# Varying an antibody Fv against Gibberellin-regulated protein 13

The starting design was an antibody Fv directed at Gibberellin-regulated protein 13 from Arabidopsis thaliana. Every structure and binding effect described here was computed, not measured.

Target sequence: AHMHFLINVCAECETKSAIPPLLECGPRCGDRCSNTQYKKPCLFFCNKCCNKCLCVPPGTYGNKQVCPCYNNWKTKSGGPKCP

Starting design: VH: QVQLVQSGAEVKKPGSSVKVSCKASGYNFDEYNMSWVRQAPGQGLEWMGRILFSSGAKNYAQKFQGRVTITADKSTSTAYMELSSLRSEDTAVYYCAREDIGITDDEADEYWGQGTTVTVSS VL: QSVLTQPPSASGTPGQRVTISCSGSSSLDGIFLVNWYQQLPGTAPKLLIYDNDNRQRGVPDRFSGSKSGTSASLAISGLQSEDEADYYCAAELLYYASHVFGGGIKLTVL

Modelled complex:
Amino acid sequence: AHMHFLINVCAECETKSAIPPLLECGPRCGDRCSNTQYKKPCLFFCNKCCNKCLCVPPGTYGNKQVCPCYNNWKTKSGGPKCP
Amino acid sequence: QVQLVQSGAEVKKPGSSVKVSCKASGYNFDEYNMSWVRQAPGQGLEWMGRILFSSGAKNYAQKFQGRVTITADKSTSTAYMELSSLRSEDTAVYYCAREDIGITDDEADEYWGQGTTVTVSS
Amino acid sequence: QSVLTQPPSASGTPGQRVTISCSGSSSLDGIFLVNWYQQLPGTAPKLLIYDNDNRQRGVPDRFSGSKSGTSASLAISGLQSEDEADYYCAAELLYYASHVFGGGIKLTVL
Repeated sequence: AHMHFLINVCAECETKSAIPPLLECGPRCGDRCSNTQYKKPCLFFCNKCCNKCLCVPPGTYGNKQVCPCYNNWKTKSGGPKCP
Repeated sequence: QVQLVQSGAEVKKPGSSVKVSCKASGYNFDEYNMSWVRQAPGQGLEWMGRILFSSGAKNYAQKFQGRVTITADKSTSTAYMELSSLRSEDTAVYYCAREDIGITDDEADEYWGQGTTVTVSS
Repeated sequence: QSVLTQPPSASGTPGQRVTISCSGSSSLDGIFLVNWYQQLPGTAPKLLIYDNDNRQRGVPDRFSGSKSGTSASLAISGLQSEDEADYYCAAELLYYASHVFGGGIKLTVL
């Protein structure tokens, strides 16, 4: 073993690092899209909506009321744009 | 007719702060993001950050994190960008821009303010 | 480290087709979309192309955009003297909800 990484979890470590975190669209959309077989389109539209709305609903479906911008965005045909 | 009108030119000393305003008219202020972009003399464009008016959500370019504060006042349809701890390298024209991202993709238009010159000199 | 790289200048003659390139860094993570801006001297930038290849309303159809992998191009056919300007690519970095500009390219029309 040439490299060994330890993961430390503590009360202070759960606060963000000294560098303020950027908005986490990528990780949030990774979680949101974790249960679909159509992962690539899900990730694209989730991240596009998060880029606009700065919000991703929790869980793998539903809960869109937490993010009104995300919930209200529609395609040209009138269906929901955001997964 | 969409308009973004910015506050006038400013001359500042190093170490001080500047707050530039951008008053919007002619559209539904709540439906769009407002970005701030600067351009130093003879240089390219540099994105600083943005705000979504409906929620107040915002994010900043990492370079400006800790020095820039972007805010909005919905009652006056005005966005603000404040840059603190000014240095000579902050001399630039500062623009507000409503990006082409609206609630619907099909009606997106982008508009820019006229720019505000900020000069930082001793 | 530049996220987007553009050559510093390009030139063409009236009537010619020119292509302006924009290369994304190999360290660029996630999904991104490219926008193109024109800037005439002393004026604010003007959006030409958004989301890789969509022409903004009012932009002549002789302007077109494309993207392949991490590289993007703006093509101008039927070049006119009025097209002499600085051109910027910009990336919407969807993973980070952030935005970066390329360094810009000065197009001269001879």

Residues are numbered sequentially along each chain. Heavy-chain Asn33 and Arg50 hydrogen-bonded to target Lys52 and Asn51, respectively, while heavy-chain Leu52 and Ala57 rested against target Cys53 and Leu54. Heavy-chain Asp105 and Asp106 formed salt bridges with target Lys81 and Lys76.

Light-chain Ile31 and Leu33 met target Phe44, and light-chain Asp51 paired with target Lys48. Light-chain Leu94 lay along the target helix at Asn47, Lys48 and Asn51, with light-chain Tyr95 against target Gly26 and Pro27. This design was the first template, the running best on which candidates were built.

## Candidate 1

Heavy-chain Ile103→Met and Ala108→Leu, with light-chain Tyr95→Ser, left predicted binding about the same. In a shifted pose, Met103 reached target Asn72 and the Lys74 backbone, while Leu108 only grazed the target. Ser95 gave up the tyrosine's packing but bonded to the backbone of target Cys25 and Gly26, so gains and losses may have cancelled.

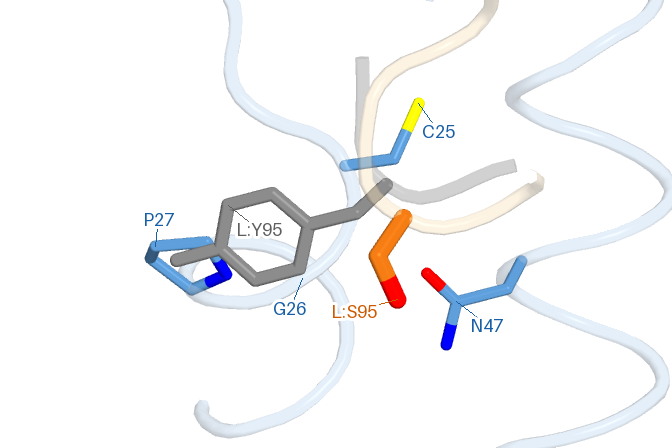
Light-chain Tyr95→Ser, with the old side chain gray, the new one orange, and target Cys25, Gly26, Pro27 and Asn47 blue. In every panel, a dashed line is a polar contact in that particular model; a bond that most other predictions lack is treated as absent in the text.

## Candidate 2

Heavy-chain Arg50→Asn and Asn59→Leu, plus light-chain Ala97→Ile, brought a large predicted loss. No reliable pose emerged. Removing Arg50's hydrogen bonds to target Asn51 was a plausible cause, though the replacements were not separated.

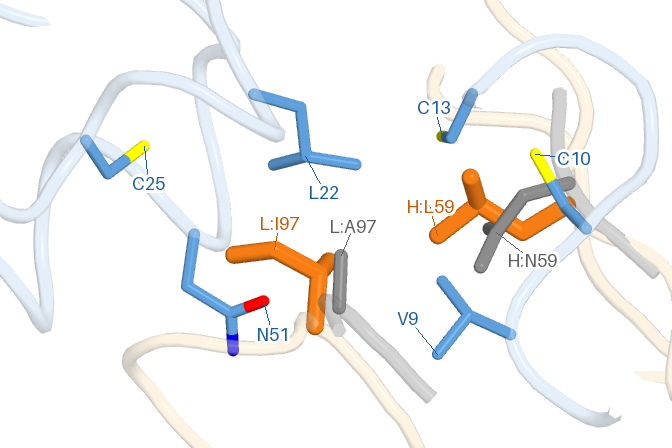
Light-chain Ala97→Ile and heavy-chain Asn59→Leu near target Cys10, Leu22, Cys25 and Asn51, with the old binder overlaid on the new pose.

## Candidate 3

Light-chain Tyr96→Arg alone was neither favored nor disfavored by the calculation. The pose shifted, but both side chains merely brushed the target around Leu22, suggesting a peripheral position.

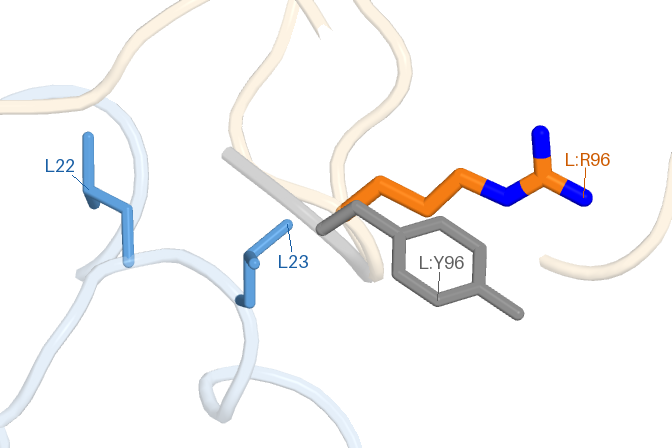
Light-chain Tyr96→Arg beside target Leu22 and Leu23.

## Candidate 4

With heavy-chain Asn33→Thr and Ala57→Trp, the Fv was predicted to bind much like the template. The tryptophan covered a broad target patch including Cys10, Leu54 and Pro68. However, position 33 lost its hydrogen bond and heavy-chain Asp105 its salt bridge, perhaps offsetting the added surface.

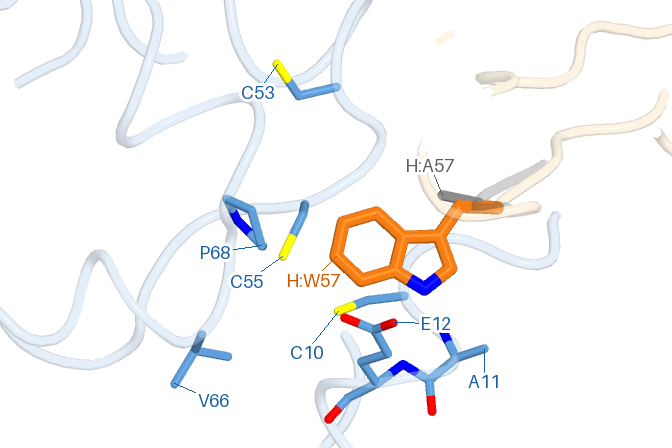
Heavy-chain Ala57→Trp near target Cys10, Ala11, Glu12 and Pro68, with the old binder overlaid on the new pose.

## Candidate 5

Heavy-chain Arg50→Asp and Asp105→Val were strongly disfavored by the calculation. The Fv could not be placed with confidence. The side chains that had bonded to target Asn51 and Lys81 were both gone, and either absence could have mattered.

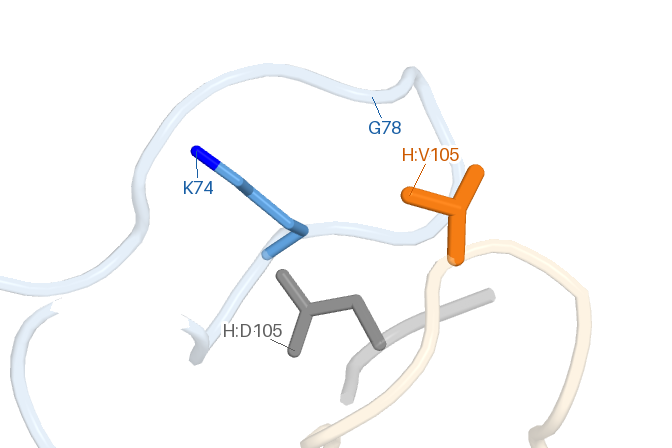
Heavy-chain Asp105→Val near target Lys74 and Gly78, with the old binder overlaid on the new pose.

## Candidate 6

Pairing heavy-chain Ile103→Leu with light-chain Tyr95→Ser made little predicted difference. Like methionine earlier, Leu103 met target Asn72 and the Lys74 backbone, while Ser95 again traded ring packing for an added backbone bond.

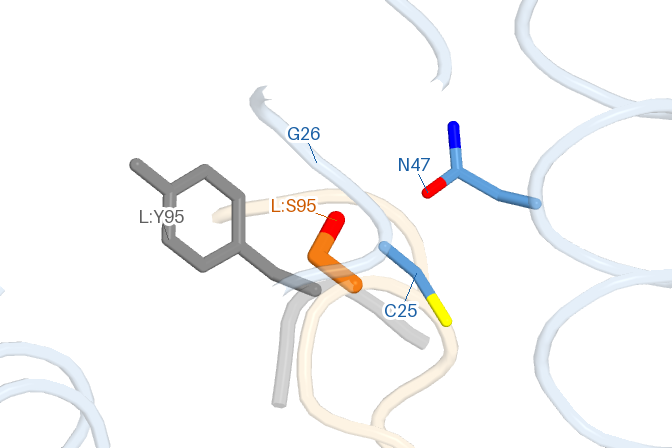
Light-chain Tyr95→Ser near target Cys25, Gly26 and Asn47, with the old binder overlaid on the new pose.

## Candidate 7

Light-chain Leu94→Asp, Tyr95→Val and Tyr96→Ile gave no clear predicted gain or loss. The Fv adopted a different pose, in which Asp94 lost the leucine's helix contacts and Ile96 stayed marginal. Val95 settled against target Leu43 and Asn47, possibly compensating.

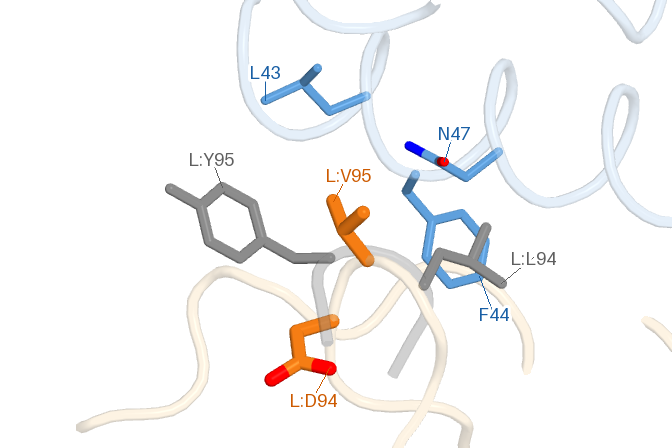
Light-chain Tyr95→Val and Leu94→Asp near target Leu43, Phe44 and Asn47, with the old binder overlaid on the new pose.

## Candidate 8

The candidate carrying heavy-chain Leu52→Glu and Lys58→Leu with light-chain Ala97→Trp was predicted to bind far more weakly. It had no dependable pose to explain why. A charge where leucine had met target Cys53, or a bulky ring in place of alanine, might have disrupted the fit.

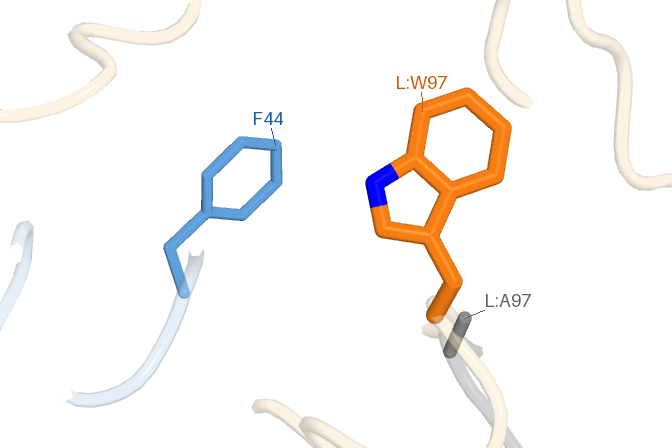
Light-chain Ala97→Trp near target Phe44, with the old binder overlaid on the new pose.

## Candidate 9

Heavy-chain Leu52→Asn with light-chain Tyr95→Ser gave a probable predicted loss. Asn52 exchanged packing against target Cys53 for a hydrogen bond to the target Lys52 backbone. Since Ser95 had appeared in neutral candidates, losing the hydrophobic leucine seemed the likelier cause.

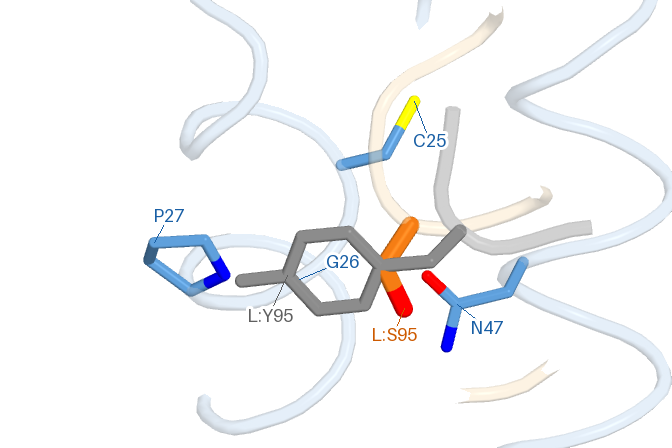
Light-chain Tyr95→Ser beside target Cys25, Gly26, Pro27 and Asn47.

## Candidate 10

Heavy-chain Thr104→Arg was essentially neutral in the calculation. The arginine only skimmed target Trp73 and Lys74. The shifted pose added a salt bridge from heavy-chain Lys58 to target Glu14, without evident benefit.

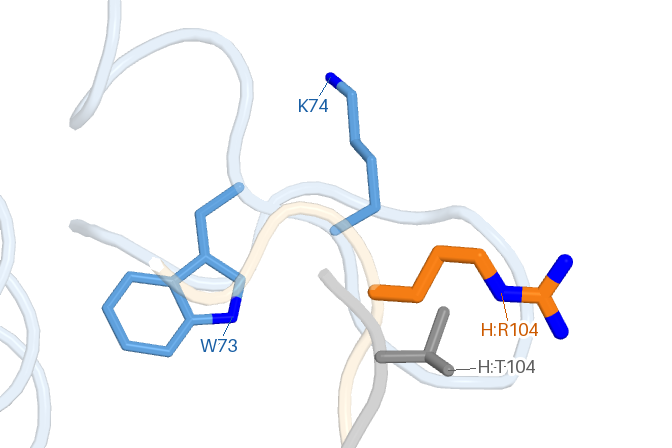
Heavy-chain Thr104→Arg beside target Trp73 and Lys74.

## Candidate 11

After light-chain Ile31→Ser and Ala97→Gly, predicted binding stayed about level, and the starting design remained the template. Light-chain positions 31 and 33 stopped packing against target Phe44, while Gly97 made only slight contact. New contacts between heavy-chain Glu31 and target Cys69 may have made up the difference.

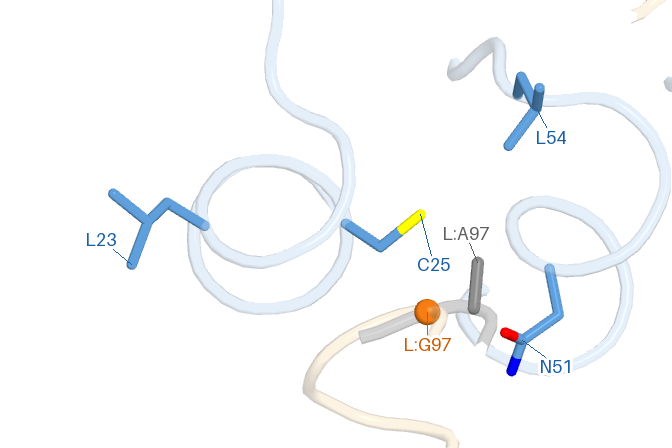
Light-chain Ala97→Gly among target Leu23, Cys25, Asn51 and Leu54.

## Candidate 12

Heavy-chain Glu31→Tyr with light-chain Tyr96→Arg produced a predicted gain and became the template. Where glutamate had made no lasting contact, tyrosine lay against target Pro68, Cys69 and Asn72, a patch whose proline and cysteine suit an aromatic ring. The pose shifted, bringing heavy-chain Ile101 onto target Trp73. Arg96 stayed peripheral and had been neutral alone, so Tyr31 probably supplied the gain.

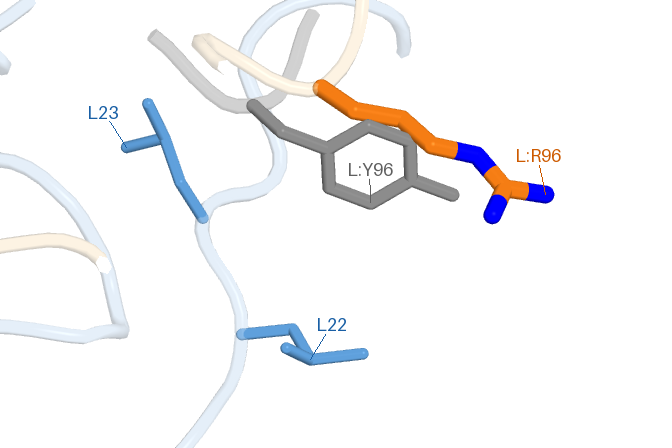
Light-chain Tyr96→Arg next to target Leu22 and Leu23.

## Candidate 13

With heavy-chain Asn33→Leu, the Fv was predicted to bind more tightly, and the replacement was carried forward. A hydrogen bond to the target Lys52 backbone gave way to packing against that residue, and heavy-chain Gly102 gained a backbone bond to target Trp73. Leucine plausibly suited the lysine's long hydrocarbon stem, whereas the shorter threonine of candidate 4 had hardly reached this residue.

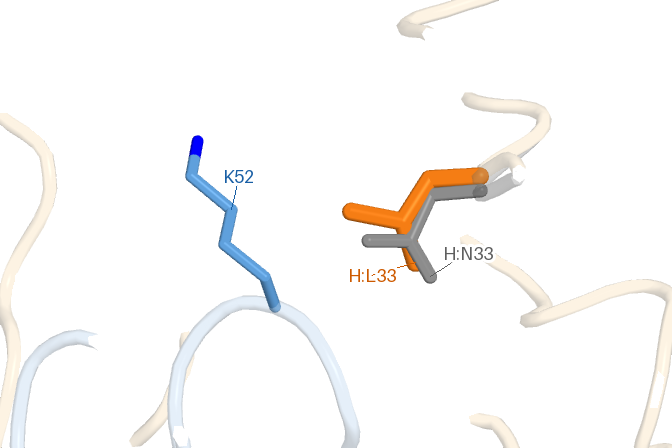
Heavy-chain Asn33→Leu beside target Lys52.

## Candidate 14

The calculation favored heavy-chain Gly102→Pro, Ile103→Met and Thr104→Arg, and all three entered the template. Pro102 kept the bond to target Trp73 and may have stiffened the loop. Met103 turned glancing contacts into packing against target Asn72 and Trp73, with a backbone bond to Lys74. Arg104 bonded to the backbone of target Lys76, a residue the threonine had leaned on. Meanwhile, heavy-chain Arg50 lost its bonds to target Asn51.

No single replacement could be credited, and Met103 and Arg104 had each appeared in neutral candidates on the original template.

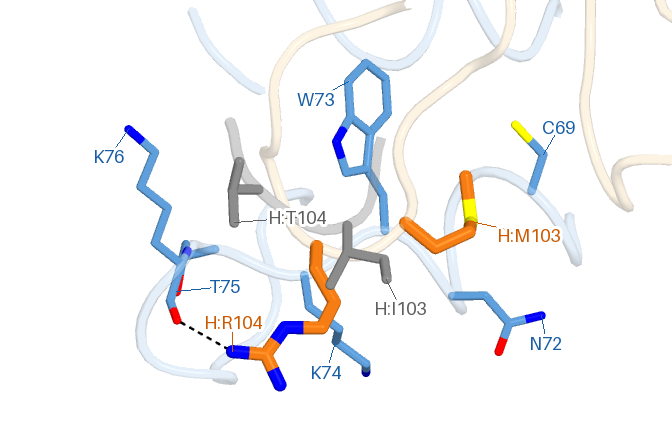
Heavy-chain Ile103→Met and Thr104→Arg along target Cys69 and Asn72 through Lys76.

## Candidate 15

Heavy-chain Tyr31→Asp and Lys58→Pro led to a predicted loss, so the template stood. Asp31 barely reached target Cys69, giving up the ring's packing and its hydrogen bond to target Asn72. Heavy-chain Ile101 and Pro102 also lost contacts with target Trp73. This fitted a preference for tyrosine over acidic residues at position 31, although Pro58, itself hardly in contact, could have altered its loop.

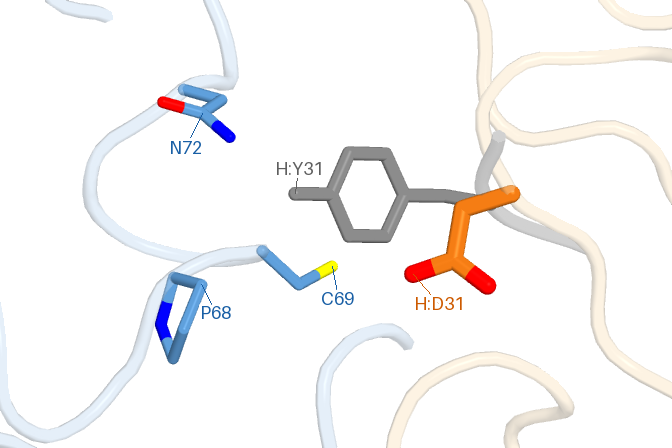
Heavy-chain Tyr31→Asp beside target Pro68, Cys69 and Asn72.

## Candidate 16

The Fv with heavy-chain Gly56→Leu, Met103→Gln and Asp105→Glu was predicted to bind more weakly and was not kept. The more polar Gln103 retained its backbone bond but lost the packing against target Asn72 and Trp73. The longer Glu105 preserved the salt bridge to target Lys81 but not the aspartate's contacts with target Lys74 and Thr75. These losses apparently outweighed Leu56's new contact with target Glu14.

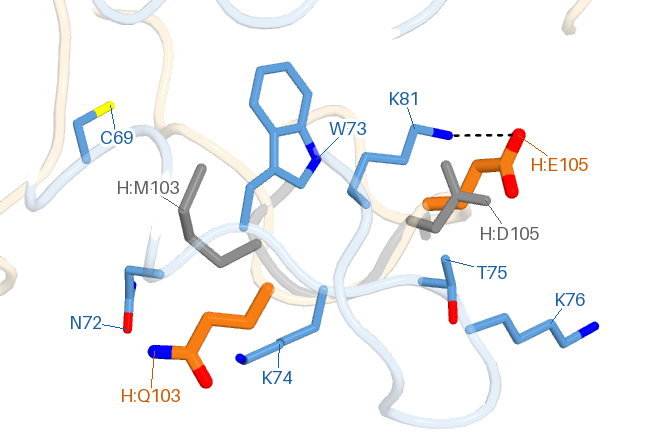
Heavy-chain Asp105→Glu and Met103→Gln near target Asn72, Trp73, Lys74, Thr75 and Lys81.

## The final design and what the target wants

Candidate 14 was the best overall, combining heavy-chain Glu31→Tyr, Asn33→Leu, Gly102→Pro, Ile103→Met and Thr104→Arg with light-chain Tyr96→Arg. It was predicted to bind far more tightly than the starting design, with moderate confidence in the modelled interface.

Final design: VH: QVQLVQSGAEVKKPGSSVKVSCKASGYNFDYYLMSWVRQAPGQGLEWMGRILFSSGAKNYAQKFQGRVTITADKSTSTAYMELSSLRSEDTAVYYCAREDIPMRDDEADEYWGQGTTVTVSS VL: QSVLTQPPSASGTPGQRVTISCSGSSSLDGIFLVNWYQQLPGTAPKLLIYDNDNRQRGVPDRFSGSKSGTSASLAISGLQSEDEADYYCAAELLYRASHVFGGGIKLTVL

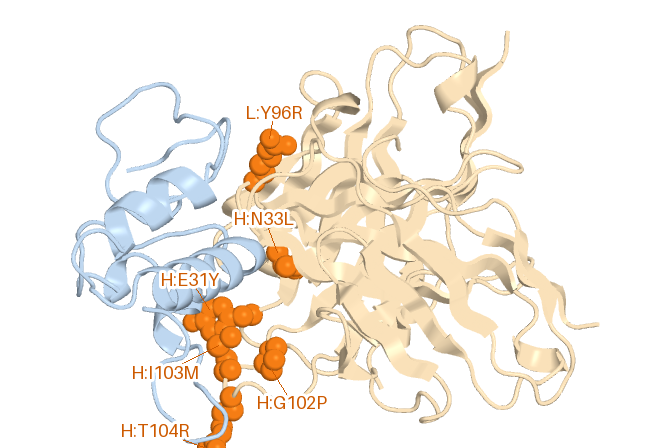
The whole final complex, with the target pale blue, the binder pale orange and side chains that differ from the start as orange spheres.

The predictions favored hydrophobic heavy-chain coverage of target Lys52 to Leu54 and Pro68 to Trp73: an aromatic ring at 31, leucines at 33 and 52, and isoleucine at 101. They also favored heavy-chain Pro102, Met103 and Arg104 as a set, hydrogen-bonded along target Trp73 to Lys76.

Acidic side chains complemented the target's lysines, with heavy-chain Asp105 at Lys81, light-chain Asp51 at Lys48, and heavy-chain Glu99 and light-chain Glu92 at Lys52. Light-chain positions 31 and 94 to 96 appeared more tolerant of change.

The calculation disfavored combinations that put aspartate at heavy-chain 31, put polar residues at heavy-chain 52 or 103, or replaced heavy-chain Arg50 in the starting design. None of these was tested alone, but they are the replacements the predictions suggest avoiding.